Tuning a minibinder against nucleoside diphosphate kinase

The starting design is a helical minibinder of 68 residues that rests its second helix against nucleoside diphosphate kinase. Nothing here was measured: every structure and every effect on binding is a computed prediction.

Target sequence: MERTFLAIKPDGVQRGLVGEIIRRFETKGFTLVGLKFLQVSKELAEQHYGVHRERPFFPSLVEFITSGPVVAMVWEGDGVIASARKIIGATNPLTAEPGTIRGDFGINIGRNLIHGSDAPETAQKEVSLWFTDAELVNWQPHLTPWLHE

Starting binder: GREELEERFEKIIEKFDEMFKKLVKSGKMDPETFLELFKEFEGKYEKMVENGNYSPEELDEVFEDIFN

The two are predicted to dock like this:
Amino acid sequence: MERTFLAIKPDGVQRGLVGEIIRRFETKGFTLVGLKFLQVSKELAEQHYGVHRERPFFPSLVEFITSGPVVAMVWEGDGVIASARKIIGATNPLTAEPGTIRGDFGINIGRNLIHGSDAPETAQKEVSLWFTDAELVNWQPHLTPWLHE
Amino acid sequence: GREELEERFEKIIEKFDEMFKKLVKSGKMDPETFLELFKEFEGKYEKMVENGNYSPEELDEVFEDIFN
């Protein structure tokens, strides 16, 4: 079953949107398999943004993600990577569709609330970077036979 | 042609550097949102090249649309 990494960014946490964001993925029928509330270390931030290490904005990325607590999550389900990005909405909250997280709650292009993995390779890398195997839970909700038949 | 498109791409990258200073260093935009917009622009440029579309004017429109 496919997994994706999601992170509610410091602005999403400060906006008090953690519960609502979790609700949207849960009610869609995806399975929560990892959840952490954490202060991101500099080391983790530098690994997460490592492909951009040579960009002039790299130090700002590290400073931003370490500037306040983050909610890191792993969700599981068929097509969850693409589906999560649809639930999140377009990068610019002002053009994001109603019914998406960014469309319903974002009002500023500079504050877009949440990160979701953009492809299977990045999802696998991000899950492994942010979570140990012990922090991931293998389980099956009661509703699985009703969602996947 | 392709050479003109590549020159326009580099000029637009300079505009992203200026925007980083105006938006991110000033605190108006979080740098993760900036990174996401930058990646969207790069992706659209790559798709234009793959499709044989070498119009610098169309690349300018892509840049403007990213922020609208």

Along that helix, the binder's Pro31, Phe34, Leu35 and Phe38 meet a largely hydrophobic patch built around the target's Tyr49, Phe57, Leu61 and Phe64. The binder's Glu32, Glu36 and Glu42 form salt bridges with the target's Lys9, Arg102 and Arg55, respectively. The first helix and the loop after it add further contacts. Each candidate mutates the best binder so far, called the parent sequence.

The first candidate is L35A, and predicted binding is reduced. In the parent sequence, Leu35 nestles among the target's Tyr49, His52, Phe57 and Leu61. With alanine there, the binder cannot be placed with confidence. A lone methyl group probably leaves too much of this hollow empty.

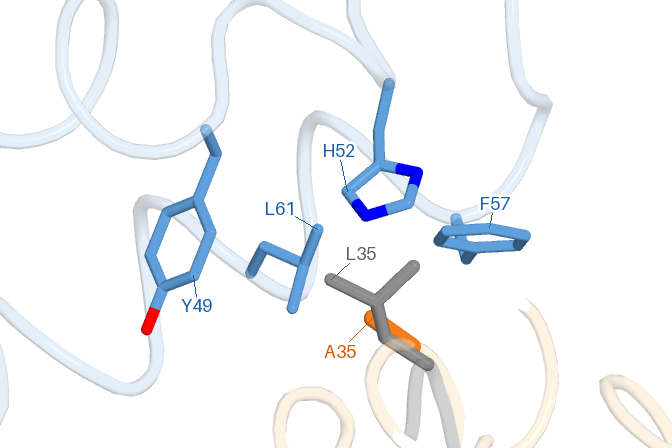
L35A with the target's Tyr49, His52, Phe57 and Leu61, showing the old side chain in gray, the new one in orange and target residues in blue. Here and below, any dashes link polar atoms that lie close in one sampled model; the text counts only contacts that most of the models share.

D17E/P31S leaves predicted binding essentially unchanged. The binder's Asp17 only grazes the target's Pro56, and glutamate finds no lasting partner. The binder's Pro31 lies against the target's Ser60, Leu61 and Phe64. Serine loses Phe64 but hydrogen bonds to the backbone of Ser60 and Leu61, possibly an even trade. Neither mutation is kept.

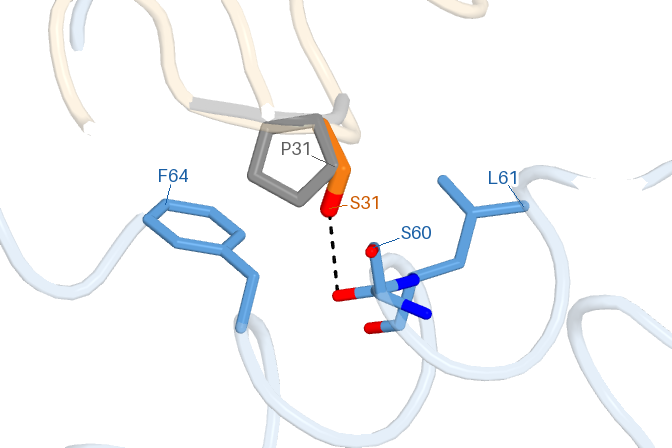
P31S beside the target's Ser60, Leu61 and Phe64.

With F20Y, predicted binding is again about the same. The ring still covers the target's Pro56 and Phe57, while packing against Ser60 gives way to a hydrogen bond. The binder's Thr33 also picks up the target's Ile109. The added hydroxyl seems tolerated without clear benefit, and the parent sequence retains phenylalanine.

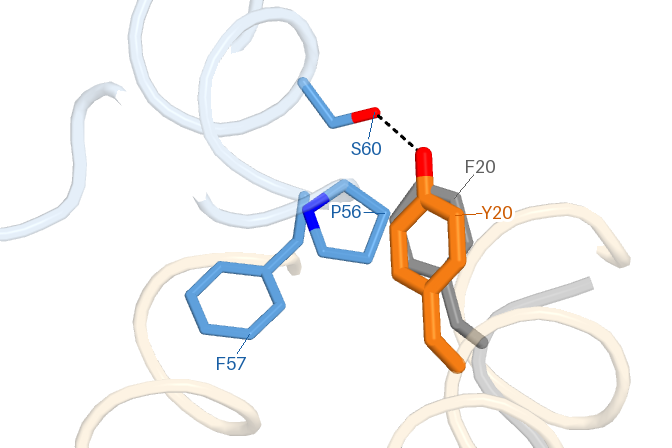
F20Y next to the target's Pro56, Phe57 and Ser60.

D17V/E32F is predicted to weaken binding, and no reliable complex emerges. The binder's Asp17 has little contact to lose, but its Glu32 pairs with the target's Lys9, hydrogen bonds to Tyr49 and touches Phe64. Phenylalanine cannot make those polar bonds and may be too bulky here, although the valine could also contribute.

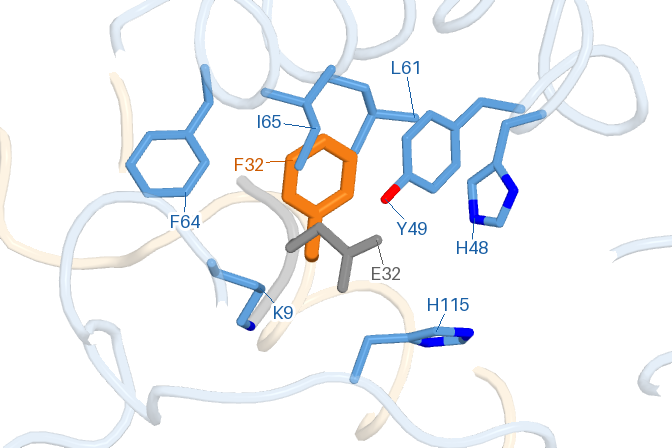
E32F among target residues including Lys9, Tyr49 and Phe64.

Combining F20Y/P31D reduces predicted binding and leaves the binder's placement uncertain. Since F20Y alone makes little difference, suspicion falls on P31D. It would put a negative charge where proline meets the target's nonpolar Leu61 and Phe64, which is probably harder to accommodate than a neutral serine.

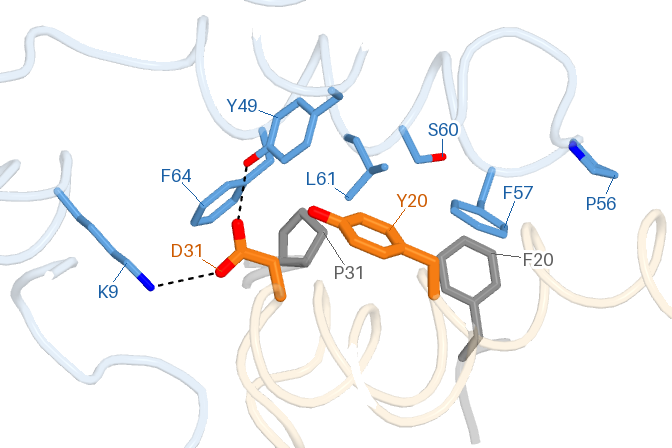
F20Y/P31D with target residues including Pro56, Phe57, Ser60, Leu61 and Phe64.

The next candidate is E36D/K39E, and predicted binding is improved. The binder's shorter Asp36 gives up the target's Thr91, keeps its bonds to Arg102 and Asn112, and adds a salt bridge to Lys9. The binder's Asp30 meanwhile switches its salt bridge from that lysine to the target's Arg111.

At binder position 39, glutamate trades lysine's salt bridge with the target's Asp118 for packing and a hydrogen bond with His52, despite now sitting near a like charge. The new pairings may outweigh that repulsion, but the credit cannot be divided between the mutations. Both enter the parent sequence.

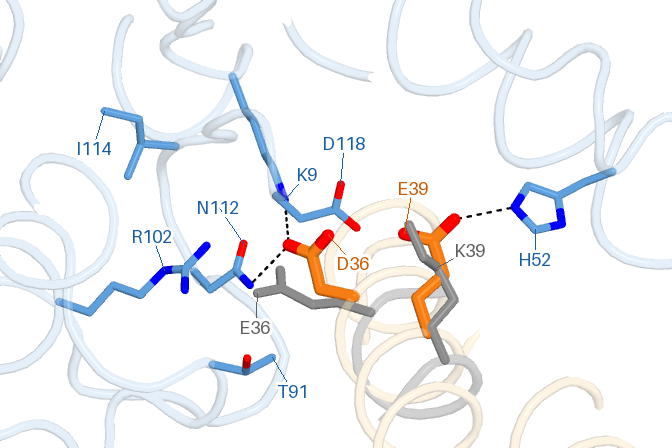
E36D/K39E with target residues including Lys9, His52, Thr91, Arg102, Asn112 and Asp118.

For D30L/P31I, predicted binding is reduced, with no dependable docking position. Leucine removes a negative charge from beside the target's Asp11, but also forfeits the salt bridge to Arg111. Aspartate followed by proline is a common way to start a helix, so replacing both may also disturb the turn whose backbone bonds to the target's Gly110.

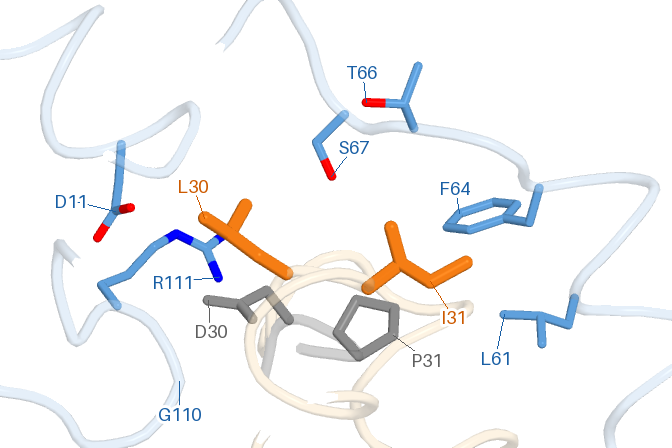
D30L/P31I near target residues including Asp11, Leu61, Phe64, Gly110 and Arg111.

L35R/L37R is predicted to weaken binding sharply. The binder's Leu35 occupies the hydrophobic hollow, while its Leu37 leans on the target's Thr91. With arginines at both, no convincing complex forms. Burying a long, charged side chain at position 35 is a likely cost, and the target's Lys9 and Arg102 may repel the added charge.

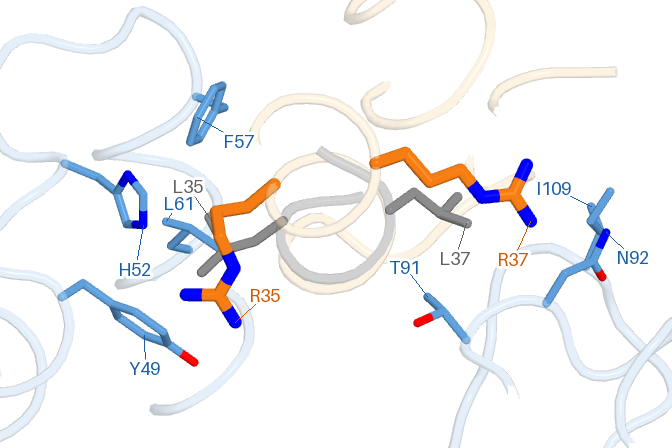
L35R/L37R with target residues including Tyr49, Phe57, Leu61, Thr91 and Ile109.

Predicted binding is also greatly reduced by E32K/L35I, which leaves the binding arrangement unresolved. Lysine would turn the salt bridge with the target's Lys9 into a meeting of positive charges. Isoleucine is as hydrophobic as leucine but branches closer to the backbone, so it may fit the hollow less well. Either or both could be responsible.

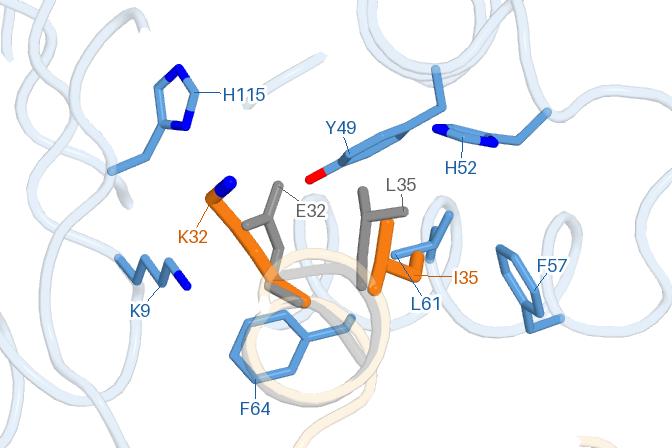
E32K/L35I laid onto the parent sequence's pose, with target residues including Lys9, Tyr49, Phe57 and Phe64.

L35Q/F67Y brings a large drop in predicted binding, and the binder has no trustworthy position. Its Phe67, in the third helix, normally touches the target's Ile109 and bonds through its backbone to Asn92. Tyrosine adds only a hydroxyl there, so a polar glutamine in place of the binder's Leu35 seems the likelier problem, though it is not tested alone.

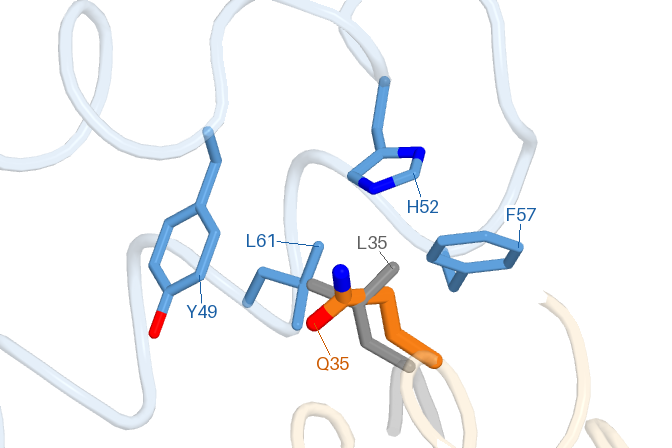
L35Q among the target's Tyr49, His52, Phe57 and Leu61.

D17Y/D30N is predicted to strengthen binding substantially. Where the binder's Asp17 hardly reached the target, tyrosine lies against the target's Pro56 and Phe57 and hydrogen bonds to Arg55. The binder's Asn30 loses the salt bridge to the target's Arg111, but replaces the like-charge encounter with Asp11 by a hydrogen bond. Both Asn30 and the binder's Thr33 gain hydrogen bonds to the backbone of the target's Gly110.

Broader aromatic packing and relief of repulsion are both plausible causes, and this candidate does not separate them. The pair is carried forward.

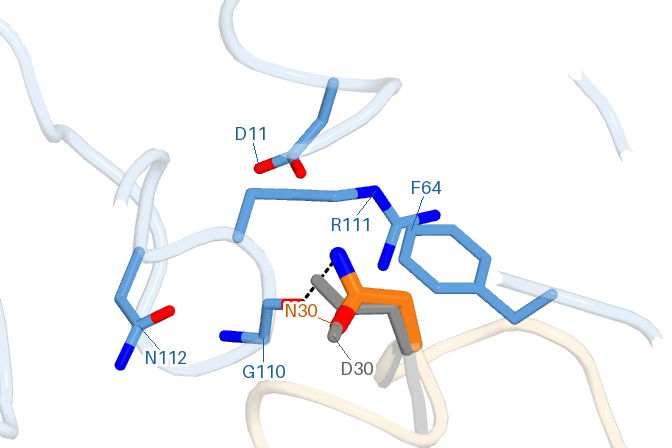
D30N beside the target's Asp11, Phe64, Gly110, Arg111 and Asn112.

With D36S/F67S, predicted binding is reduced. The binder's Ser36 merely touches the target's Thr91, without aspartate's bonds to Lys9, Arg102 and Asn112, and its Ser67 makes no persistent contact. Nearby binder residues also lose some of their hold on the target's Gly110 and Asn112. The missing salt bridges probably matter, as may the lost contacts of the third helix.

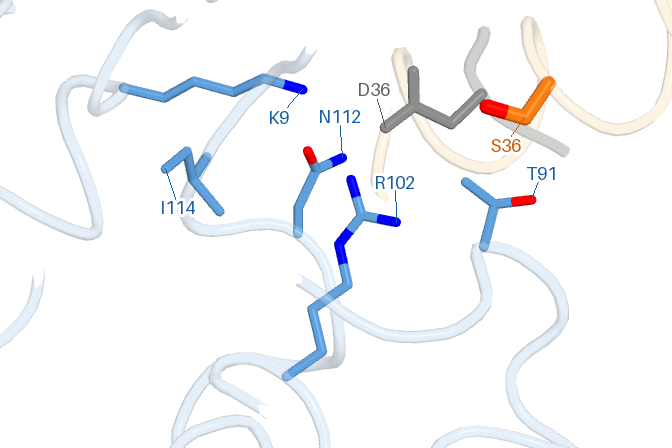
D36S with the target's Lys9, Thr91, Arg102, Asn112 and Ile114.

E32A leaves predicted binding roughly unchanged and is not adopted. Alanine still touches the target's Lys9 and Phe64, but the salt bridge and the hydrogen bond to Tyr49 are gone. Elsewhere, the binder's Leu37 gains the target's Ile109, while its Phe20 loses the target's Pro56. Glutamate thus appears dispensable, suggesting that any harm from phenylalanine or lysine here comes from added bulk or positive charge.

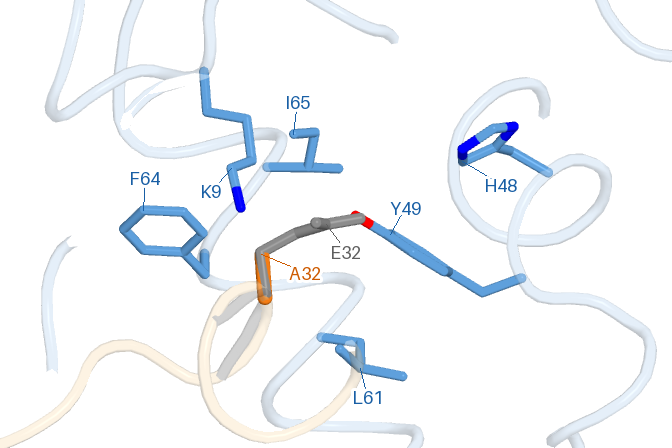
E32A among target residues including Lys9, Tyr49 and Phe64.

For L37F, predicted binding is improved. The binder's Leu37 contacts only the target's Thr91, whereas phenylalanine spans Thr91, Asn92 and Ile109. The broader ring seems to bridge two target loops more effectively than leucine can, and it joins the parent sequence.

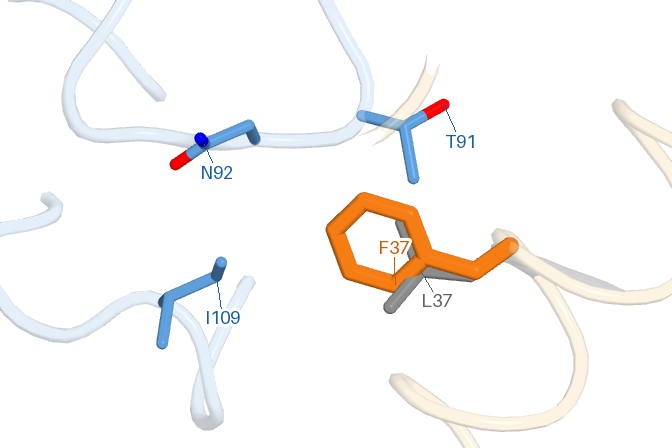
L37F next to the target's Thr91, Asn92 and Ile109.

The same substitution two residues away, L35F, is predicted to weaken binding. The ring meets the same target residues as leucine, but hydrogen bonds disappear between the binder's Asn30 and the target's Asp11, and between the binder's Glu39 and the target's His52. The hollow may already be full, so that extra bulk nudges neighbouring contacts out of line.

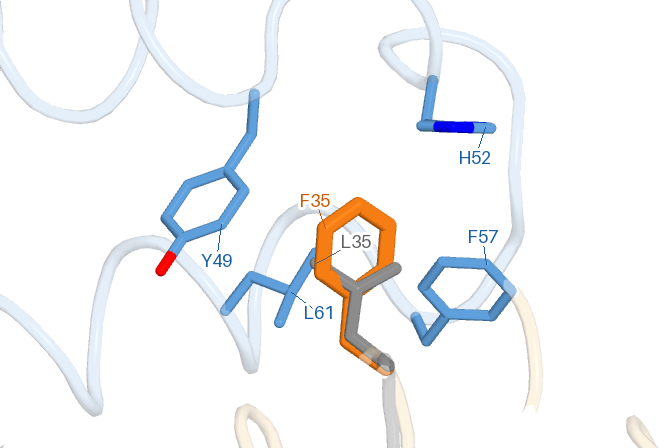
L35F among the target's Tyr49, His52, Phe57 and Leu61.

L35H/E39L greatly reduces predicted binding. The binder's His35 hydrogen bonds to the target's His52 but loses Phe57, while its Leu39 only brushes the His52 that glutamate held. The new bond apparently cannot make up for a polar ring in the hollow together with the loss at position 39.

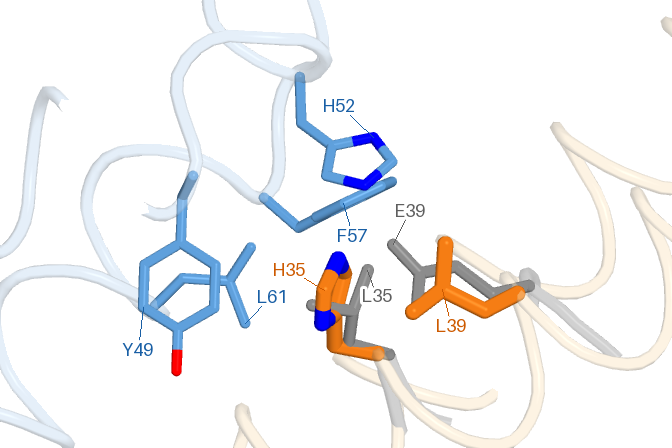
L35H/E39L with the target's Tyr49, His52, Phe57 and Leu61.

The best design overall carries D17Y/D30N/E36D/L37F/K39E. Its predicted binding is greatly improved over the start, and its interface is modelled with confidence.

Final binder: GREELEERFEKIIEKFYEMFKKLVKSGKMNPETFLDFFEEFEGKYEKMVENGNYSPEELDEVFEDIFN

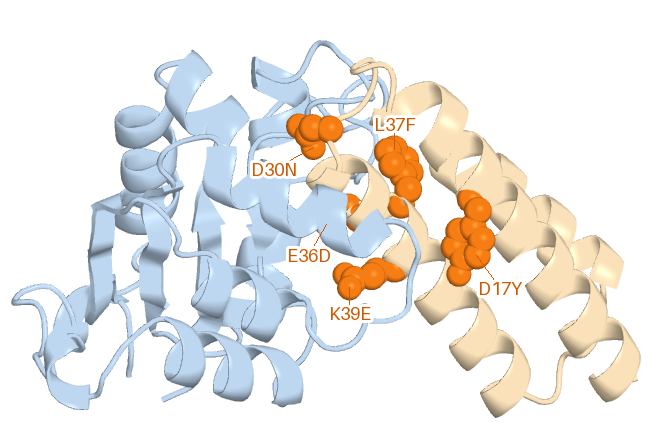
The whole final complex, with the target in pale blue, the binder in pale orange and side chains that differ from the start as orange spheres.

For this target, the predictions favor a helix anchored by leucine at binder position 35, seated among the target's Tyr49, His52, Phe57 and Leu61. Around it, they favor aromatic rings at binder positions 17, 20, 34 and 38, gathered about the target's Phe57, and phenylalanine at 37 to reach the target's Thr91, Asn92 and Ile109. Of the retained mutations, only L37F shows its benefit in isolation.

The preferred polar residues are a neutral asparagine at binder position 30 facing the target's Asp11 and Gly110, an aspartate at 36 between the target's Lys9 and Arg102, and a glutamate at 39 for the target's His52. Binder position 31 accepts proline or serine, 32 glutamate or alanine, and 20 phenylalanine or tyrosine.

The clearest things to avoid are shrinking or enlarging the binder's Leu35, and every candidate that replaces it fares worse in the predictions. With less certainty, because the mutations come in pairs, the predictions also discourage polar or charged residues at 35, aspartate at 31, bulky hydrophobic residues across 30 and 31, a large ring or positive charge at 32, and removal of the acids at 36 and 39.